The target is a tyrosine specific protein phosphatases domain-containing protein from Deinococcus.

Target sequence: MPSDNPILAPHVPDTRIHMTFAPGKKGKGTWSGTVHNRDLQTDLMRLRDTYGTTHLITLVEDFELADLQIPHLRKETLSLGMEHLHFPITDLSVPDDLDAFEGFVEELKTTYQSGATFTIHCVGGLGRTGLLAAILLQELHGYSPEDSVVAVRAARNGTIQTKEQEQFVLGWRK

Starting binder: DEVERLRRRLNELASRFPGPSPLGRFYYLAARDDSDRVPLPPDPDDPAEVREFLERRYGDNPLLQAILRR

Predicted starting complex, target first:
Amino acid sequence: MPSDNPILAPHVPDTRIHMTFAPGKKGKGTWSGTVHNRDLQTDLMRLRDTYGTTHLITLVEDFELADLQIPHLRKETLSLGMEHLHFPITDLSVPDDLDAFEGFVEELKTTYQSGATFTIHCVGGLGRTGLLAAILLQELHGYSPEDSVVAVRAARNGTIQTKEQEQFVLGWRK
Amino acid sequence: DEVERLRRRLNELASRFPGPSPLGRFYYLAARDDSDRVPLPPDPDDPAEVREFLERRYGDNPLLQAILRR
């Protein structure tokens, strides 16, 4: 059974960029202690059907998918007719390999300009998710670095969590 | 024990998060865990508002209780 709280994937207004938590996540929250038991297919169908997601972008590492009990996330996403893109970023941190990350951003720009609707997620949909969303606002919608931080936080409160993540966004392309 | 391990981990993260308070760090991490269930408060920079939210929502959480005793 899905949780009582359907997955929510708010978007930055006038964009096709949505942010959310890990679909189908299960297990005990490390800090909250809350036990989660979401249904992956239900969450993914809502992203597809309610939010119009064409490309799900996953920012967690493989061990995190195992810990969240969604190792089949890619397979289920593809089976529902969405594309799946995976770029692992260390929790609470920024991309380790800037050249690889820049290449990934260029791939995303091309995909978006072809009409894609993105839903970006990590575990909670806040830190790593806000980082990438803000960078896409700068790259695709002409936002200043400062305005991109304001915009993602307005769309999803608490996005961009650590000082390092914020400084990465503010210093992008500088 | 697990509470003490998490409290030490929270202290190790102090330089990574805005503000000096372990309550603020607990807020970011616990609210992140529960972002599928719990609306985030509108002003994470107001310490009194953050404390009131955390006590109301997580009052029985052993890590929060350990933080509040200090």
């Amino acid at each position: 059974m899905p949780s009582d709280n359907p997955i929510l994937a708010p978007h930055v207004p006038d964009t096709r960029i949505h942010m959310t938590f890990a679909p189908g996540k299960k297990g005990k929250g490390t800090w909250s202690g809350t036990v989660h038991n979401r249904d992956l297919q239900t969450d993914l169908m809502r992203l597809r059907d309610t939010y119009g997601t064409t490309h799900l972008i996953t920012l967690v590492e493989d061990f995190e998918l195992a810990d969240l009990q969604i190792p089949h996330l890619r397979k289920e996403t593809l089976s529902l007719g969405m594309e799946h893109l995976h770029f692992p970023i260390t929790d609470l941190s920024v991309p380790d390999d800037l050249d690889a990350f820049e290449g990934f951003v260029e791939e995303l720009k091309t995909t978006y300009q072809s009409g894609a609707t993105f839903t970006i997620h990590c575990v909670g949909g806040l830190g790593r998710t806000g980082l990438l969303a803000a960078i896409l606002l700068q790259e695709l919608h002409g936002y200043s670095p400062e305005d991109s931080v304001v915009a993602v936080r307005a769309a999803r409160n608490g996005t961009i969590q650590t000082k390092e993540q914020e400084q990465f966004v503010l210093g992008w392309r500088k | 024990d697990e509470v003490e391990r998490l409290r030490r981990r929270l202290n190790e993260l102090a330089s990574r998060f805005p503000g000096p308070s372990p309550l603020g760090r607990f807020y970011y991490l616990a609210a992140r865990d529960d972002s599928d269930r719990v609306p985030l408060p509108p002003d994470p920079d107001d310490p009194a508002e953050v404390r009131e939210f955390l006590e109301r929502r997580y009052g029985d959480n052993p890590l929060l209780q350990a933080i509040l005793r200090r």

Every structure and outcome here is computed, with effects on binding inferred from models of the complex rather than measured.

Step 1 makes the edits R32V and S35V. In the binder's second helix, R32 forms a salt bridge with target D91, while loop residue S35 hydrogen-bonds to target R156 and the G124 backbone. The pair is predicted to be damaging, so the starting binder remains the working design. V32 rests against target V123 and G124, and V35 against target F21 and G124, but this packing probably cannot repay the lost polar bonds.

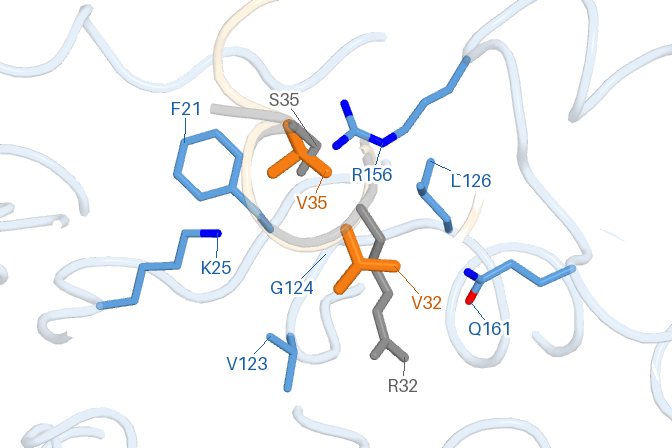
R32V and S35V near target F21, V123, G124 and R156, with old side chains gray, new ones orange and target residues blue. Only one of the repeated predictions is pictured each time, with dashes for its possible hydrogen bonds; some don't hold up in repeat predictions, and the text doesn't count them.

Step 2 combines E2D, at a first-helix position with no lasting target contact, with F17Q, in the following loop, where the ring lies against target L92, Q161 and T162. The prediction is severe damage. The binder has no reliable placement, and the likelier cause is the exchange of a ring for a polar amide beside the target's leucine.

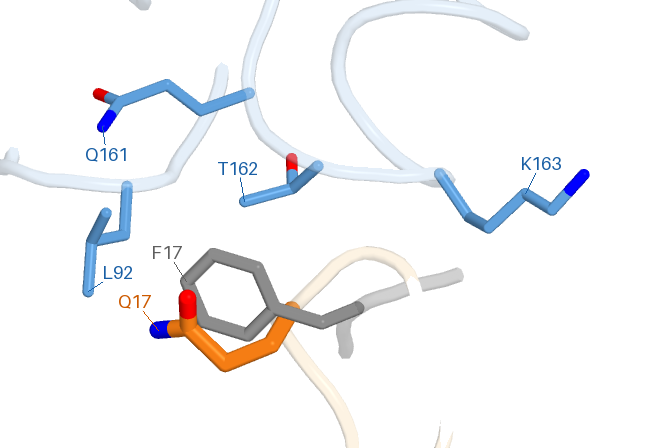
F17Q with target L92, Q161, T162 and K163.

Step 3 tries R16H, F26N and D36A. Binder R16 bonds to the backbone of target L92 and K163 and pairs with target E164. Binder F26 only grazes target W31, and loop residue D36 forms salt bridges with target K25 and R38. Together the edits are predicted to be highly damaging. No dependable pose emerges, plausibly because two charged anchors disappear at once.

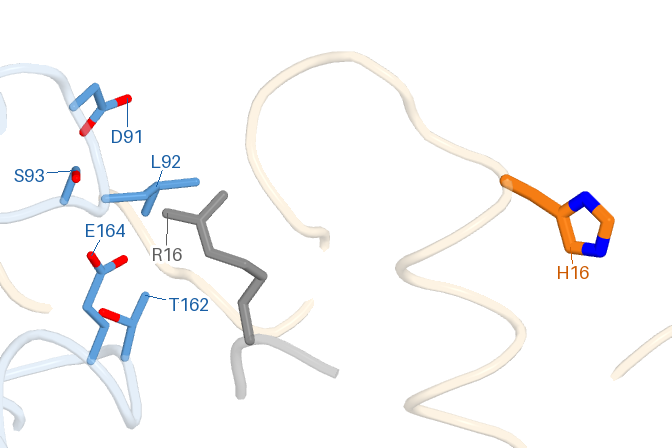
R16H, laid onto the earlier design's pose, near target D91, L92 and E164.

Step 4 introduces L10R and L13F in the first helix. Both leucines touch target W31, and L13 also reaches target L92. This is predicted to be very damaging. The model cannot settle on a binding mode; a charge and a bulkier ring may fit poorly around the tryptophan.

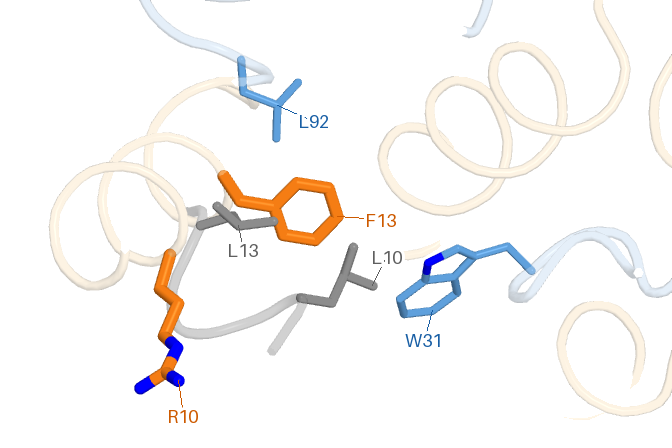
L10R and L13F beside target W31 and L92.

In step 5 the edits are L29N and L63F. From the second and fourth helices, both leucines contact target W31, with L29 also meeting target L92. Heavy damage is predicted. The pose becomes uncertain, and either added polarity or added bulk could be disrupting this hydrophobic cradle.

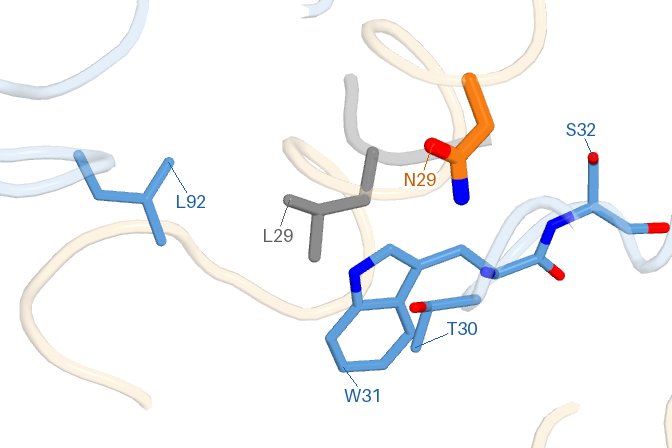
L29N, laid onto the earlier design's pose, near target W31 and L92.

Step 6 pairs L6P with S15A, both in the first helix. L6 leans on target W31, and S15 bonds through its backbone to target K163. The result is predicted to be strongly damaging. A15 keeps that bond, but P6 hardly reaches the tryptophan and binder L29 loses target L92. Proline distorting the helix is the natural suspect.

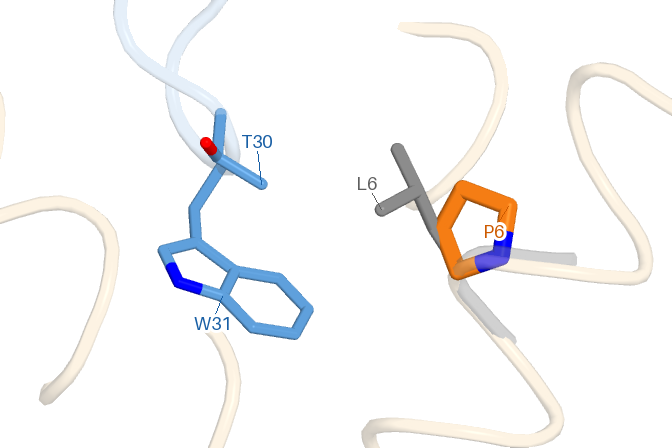
L6P next to target T30 and W31.

Step 7 brings Y28N and D33H into the second helix. The Y28 backbone bonds to target Q161, while D33 hydrogen-bonds to the backbone of target T30, W31 and S32. These edits are predicted to be severely damaging. With no trustworthy pose the reason is a guess, but histidine is a poor substitute for a carboxylate gathering several backbone amides.

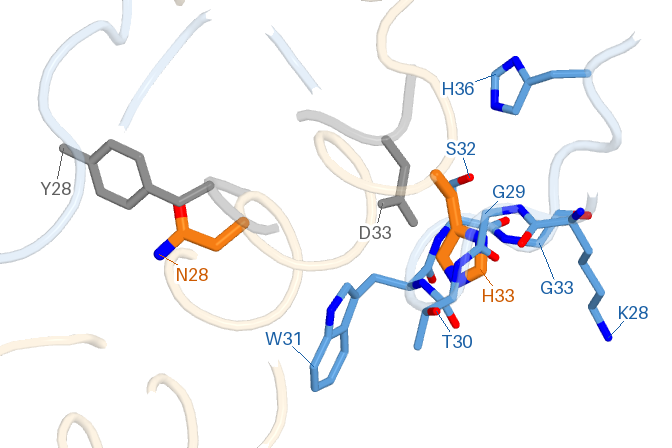
D33H and Y28N, laid onto the earlier design's pose, with target residues including G29, T30, W31 and S32.

Step 8 tests A30V and P39T. A30, in the second helix, touches target S32, and loop residue P39 has no regular partner. The combination is predicted to be advantageous and becomes the working design. V30 now meets target W31 as well as S32, whereas T39 makes no stable contact. Binder Y28 gains packing on target Q161 and binder R32 a salt bridge to target E64, though binder L29 loses target L92. Valine probably fills space beside the tryptophan, but its effect is not isolated.

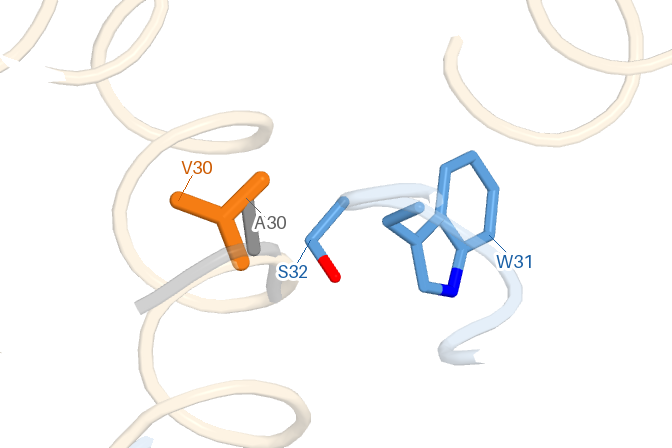
A30V against target W31 and S32.

Step 9 applies D33L and P42L. D33 holds the backbone of the target's W31 loop, and P42, in a binder loop, just brushes target N157. The predicted effect is very damaging. No clear pose survives, consistent with leucine's inability to accept the hydrogen bonds that aspartate did.

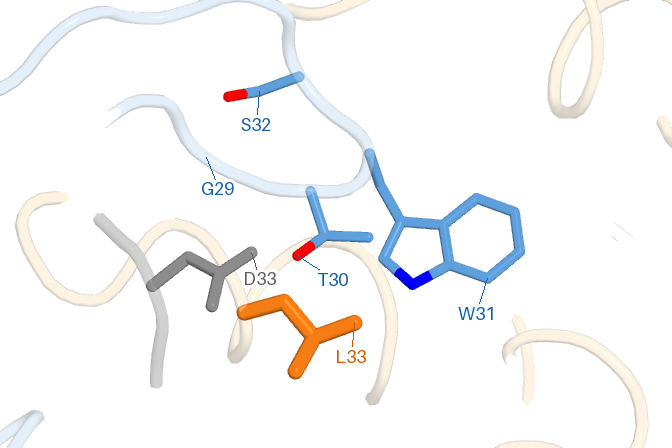
D33L beside target G29, T30, W31 and S32.

Step 10 makes L29Y and D33K, changing a leucine that touches target W31 and the aspartate bonded to the same loop. Major damage is predicted. The binder's position is again unresolved. Lysine offers hydrogen-bond donors where acceptors seem needed, and tyrosine may crowd the tryptophan.

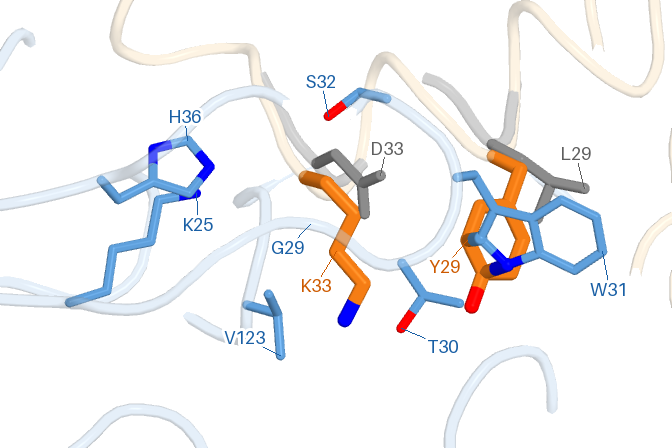
D33K and L29Y near target K25, T30, W31, S32 and H36.

Step 11 combines L29N, at the contact with target W31, and D36N, at the salt bridges to target K25 and R38. The pair is predicted to be highly damaging. N29 still touches the tryptophan and even hydrogen-bonds to it, and N36 bonds to target K25 and H36. Both salt bridges vanish, however, and binder D34 loses contacts with target T34 and H36. Neutral hydrogen bonds seem a poor return for charge pairing and a nonpolar side chain.

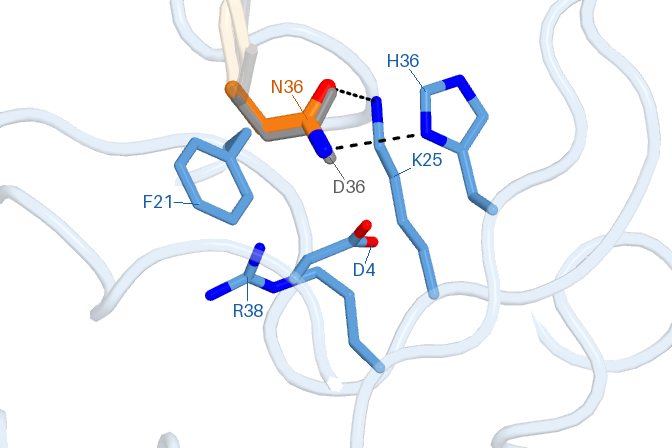
D36N among target F21, K25, H36 and R38.

Step 12 introduces R32K, D33E and L40D. Binder R32 pairs with target E64 and D91 but sits near the like charge of target R128. D33 grips the target's W31 loop, and binder loop residue L40 touches target L126 and N157. The set is predicted to be advantageous, and all three edits enter the working design. K32 keeps only the D91 bridge, D40 has no persistent contact, and binder L13 leaves target W31. E33 retains the backbone bonds, adding packing on target T30 and a hydrogen bond to target S32. The longer acid and relief of repulsion from R128 could each contribute.

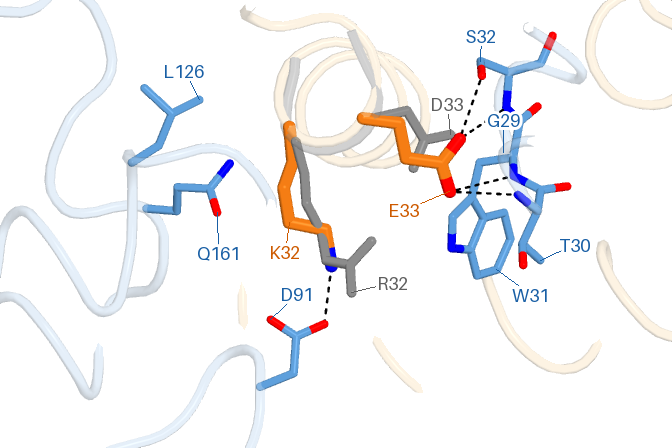
D33E and R32K with target T30, W31, S32 and D91.

Step 13 tries R9E, F17H and E52A. In the binder, R9 lies against target W31, F17 against target L92 and T162, and third-helix E52 has no steady partner. These are predicted to be strongly damaging. E9 still meets the tryptophan, but H17 disengages, and binder L13, S15 and R16 lose contacts with target L92 or K163. The phenyl ring may hold this whole stretch in place.

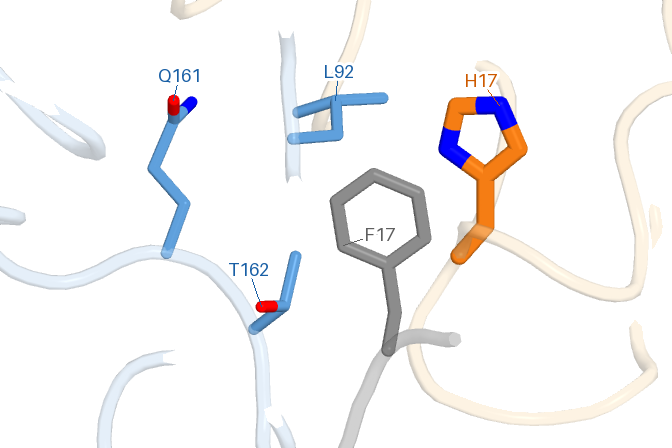
F17H near target L92, Q161 and T162.

Step 14 makes two loop edits, G19V and R37V. G19 has no consistent target contact, while R37 touches target T34 and H36 and bonds to the target V35 backbone. The prediction is advantageous, and the working design takes both. V19 stays clear of the target, V37 only skims target N5, and binder L13 loses target L92. The contacts do not explain the gain.

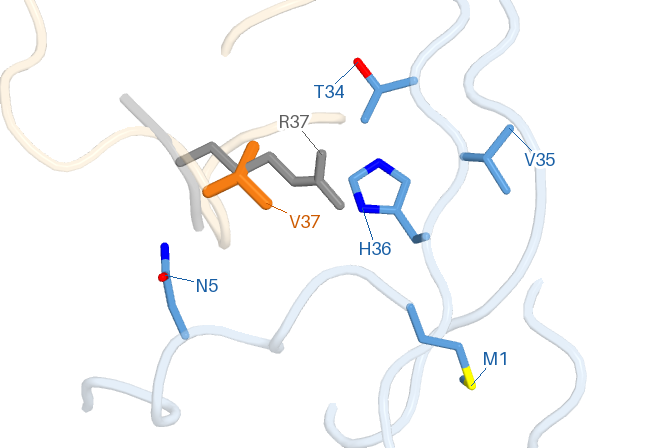
R37V with target N5, T34, V35 and H36.

Step 15 combines F17H, E33Y and P42H. These replace the ring on target L92 and T162, the acid on the target's W31 loop, and a proline glancing off target N157. Severe damage is predicted. No convincing pose is found, probably because two separate anchors are disturbed together.

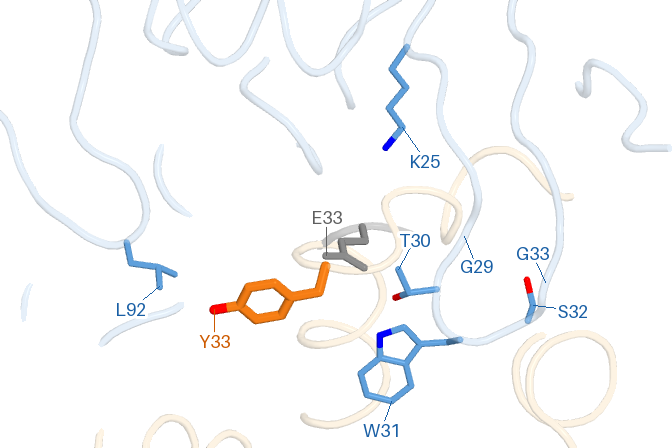
E33Y beside target G29, T30, W31 and S32.

Step 16 tests R7L, R9E and P18E. In the first helix, R7 makes no sustained target contact and R9 rests on target W31; loop residue P18 lightly touches target Q161 and K163. The edits are predicted to be damaging. L7 remains unengaged, E9 keeps the tryptophan contact and E18 packs against target K163, so the contacts offer no clear cause.

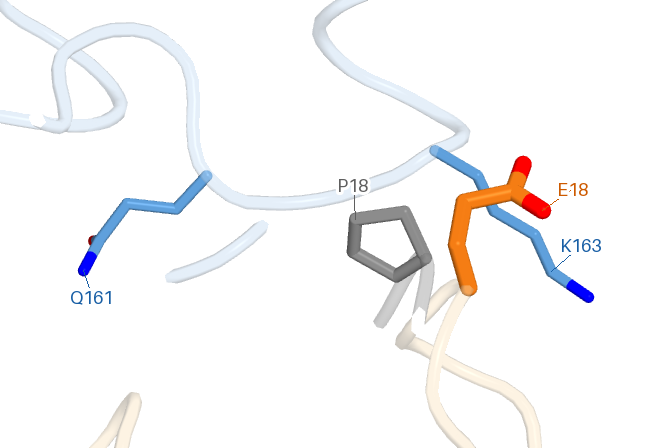
P18E near target Q161 and K163.

Step 17 applies F17H, Y28L and R70Q. Binder F17 covers target L92 and T162, Y28 meets target Q161, and terminal R70 has no fixed partner. The trio is predicted to be very damaging. L28 preserves the Q161 contacts and Q70 stays free, but H17 lets go, and binder S15 and R16 lose their bonds to target L92 or K163. The resemblance to step 13 points toward F17H, although it is never tested alone.

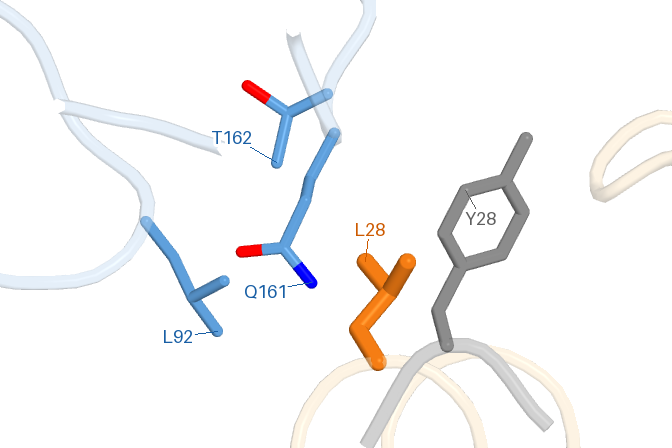
Y28L with target L92, Q161 and T162.

The best design is the one from step 14, carrying G19V, A30V, R32K, D33E, R37V, P39T and L40D. It has a confidently modelled interface and a large predicted advantage over the start.

Final binder: DEVERLRRRLNELASRFPVPSPLGRFYYLVAKEDSDVVTDPPDPDDPAEVREFLERRYGDNPLLQAILRR

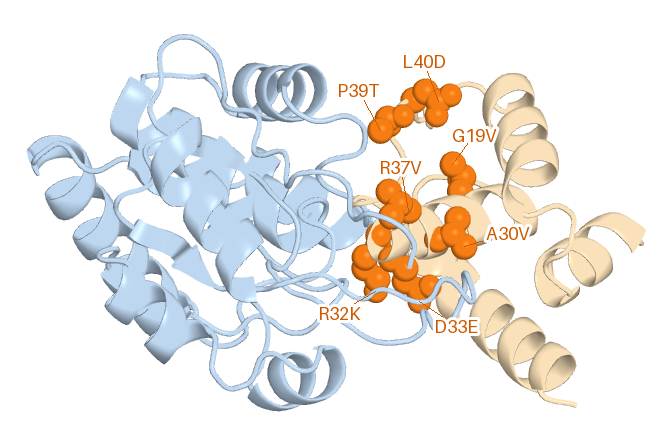
The whole final complex, with the target pale blue, the binder pale orange and side chains that differ from the start as orange spheres.

For this target, the predictions favor a largely aliphatic cradle around target W31, built from binder L6, L10, L29, V30 and L63. They favor an acid at binder position 33 to bond with that loop's backbone: glutamate features in the best design, whereas every variant with histidine, leucine, lysine or tyrosine there loses its pose. Binder F17 appears to need its nonpolar ring against target L92 and T162.

Around these anchors, the models prefer complementary polar groups: binder R16 for target E164, a positive residue at binder position 32 for target D91, binder S35 for target G124 and R156, and binder D36 for target K25 and R38. Binder loop positions 19, 37, 39 and 40 look more permissive. Because the edits always come in groups, these assignments remain inferences, but the predictions argue against proline in the first helix, new polar or bulky residues in the tryptophan cradle, polar replacements for F17, and neutralizing either acidic anchor.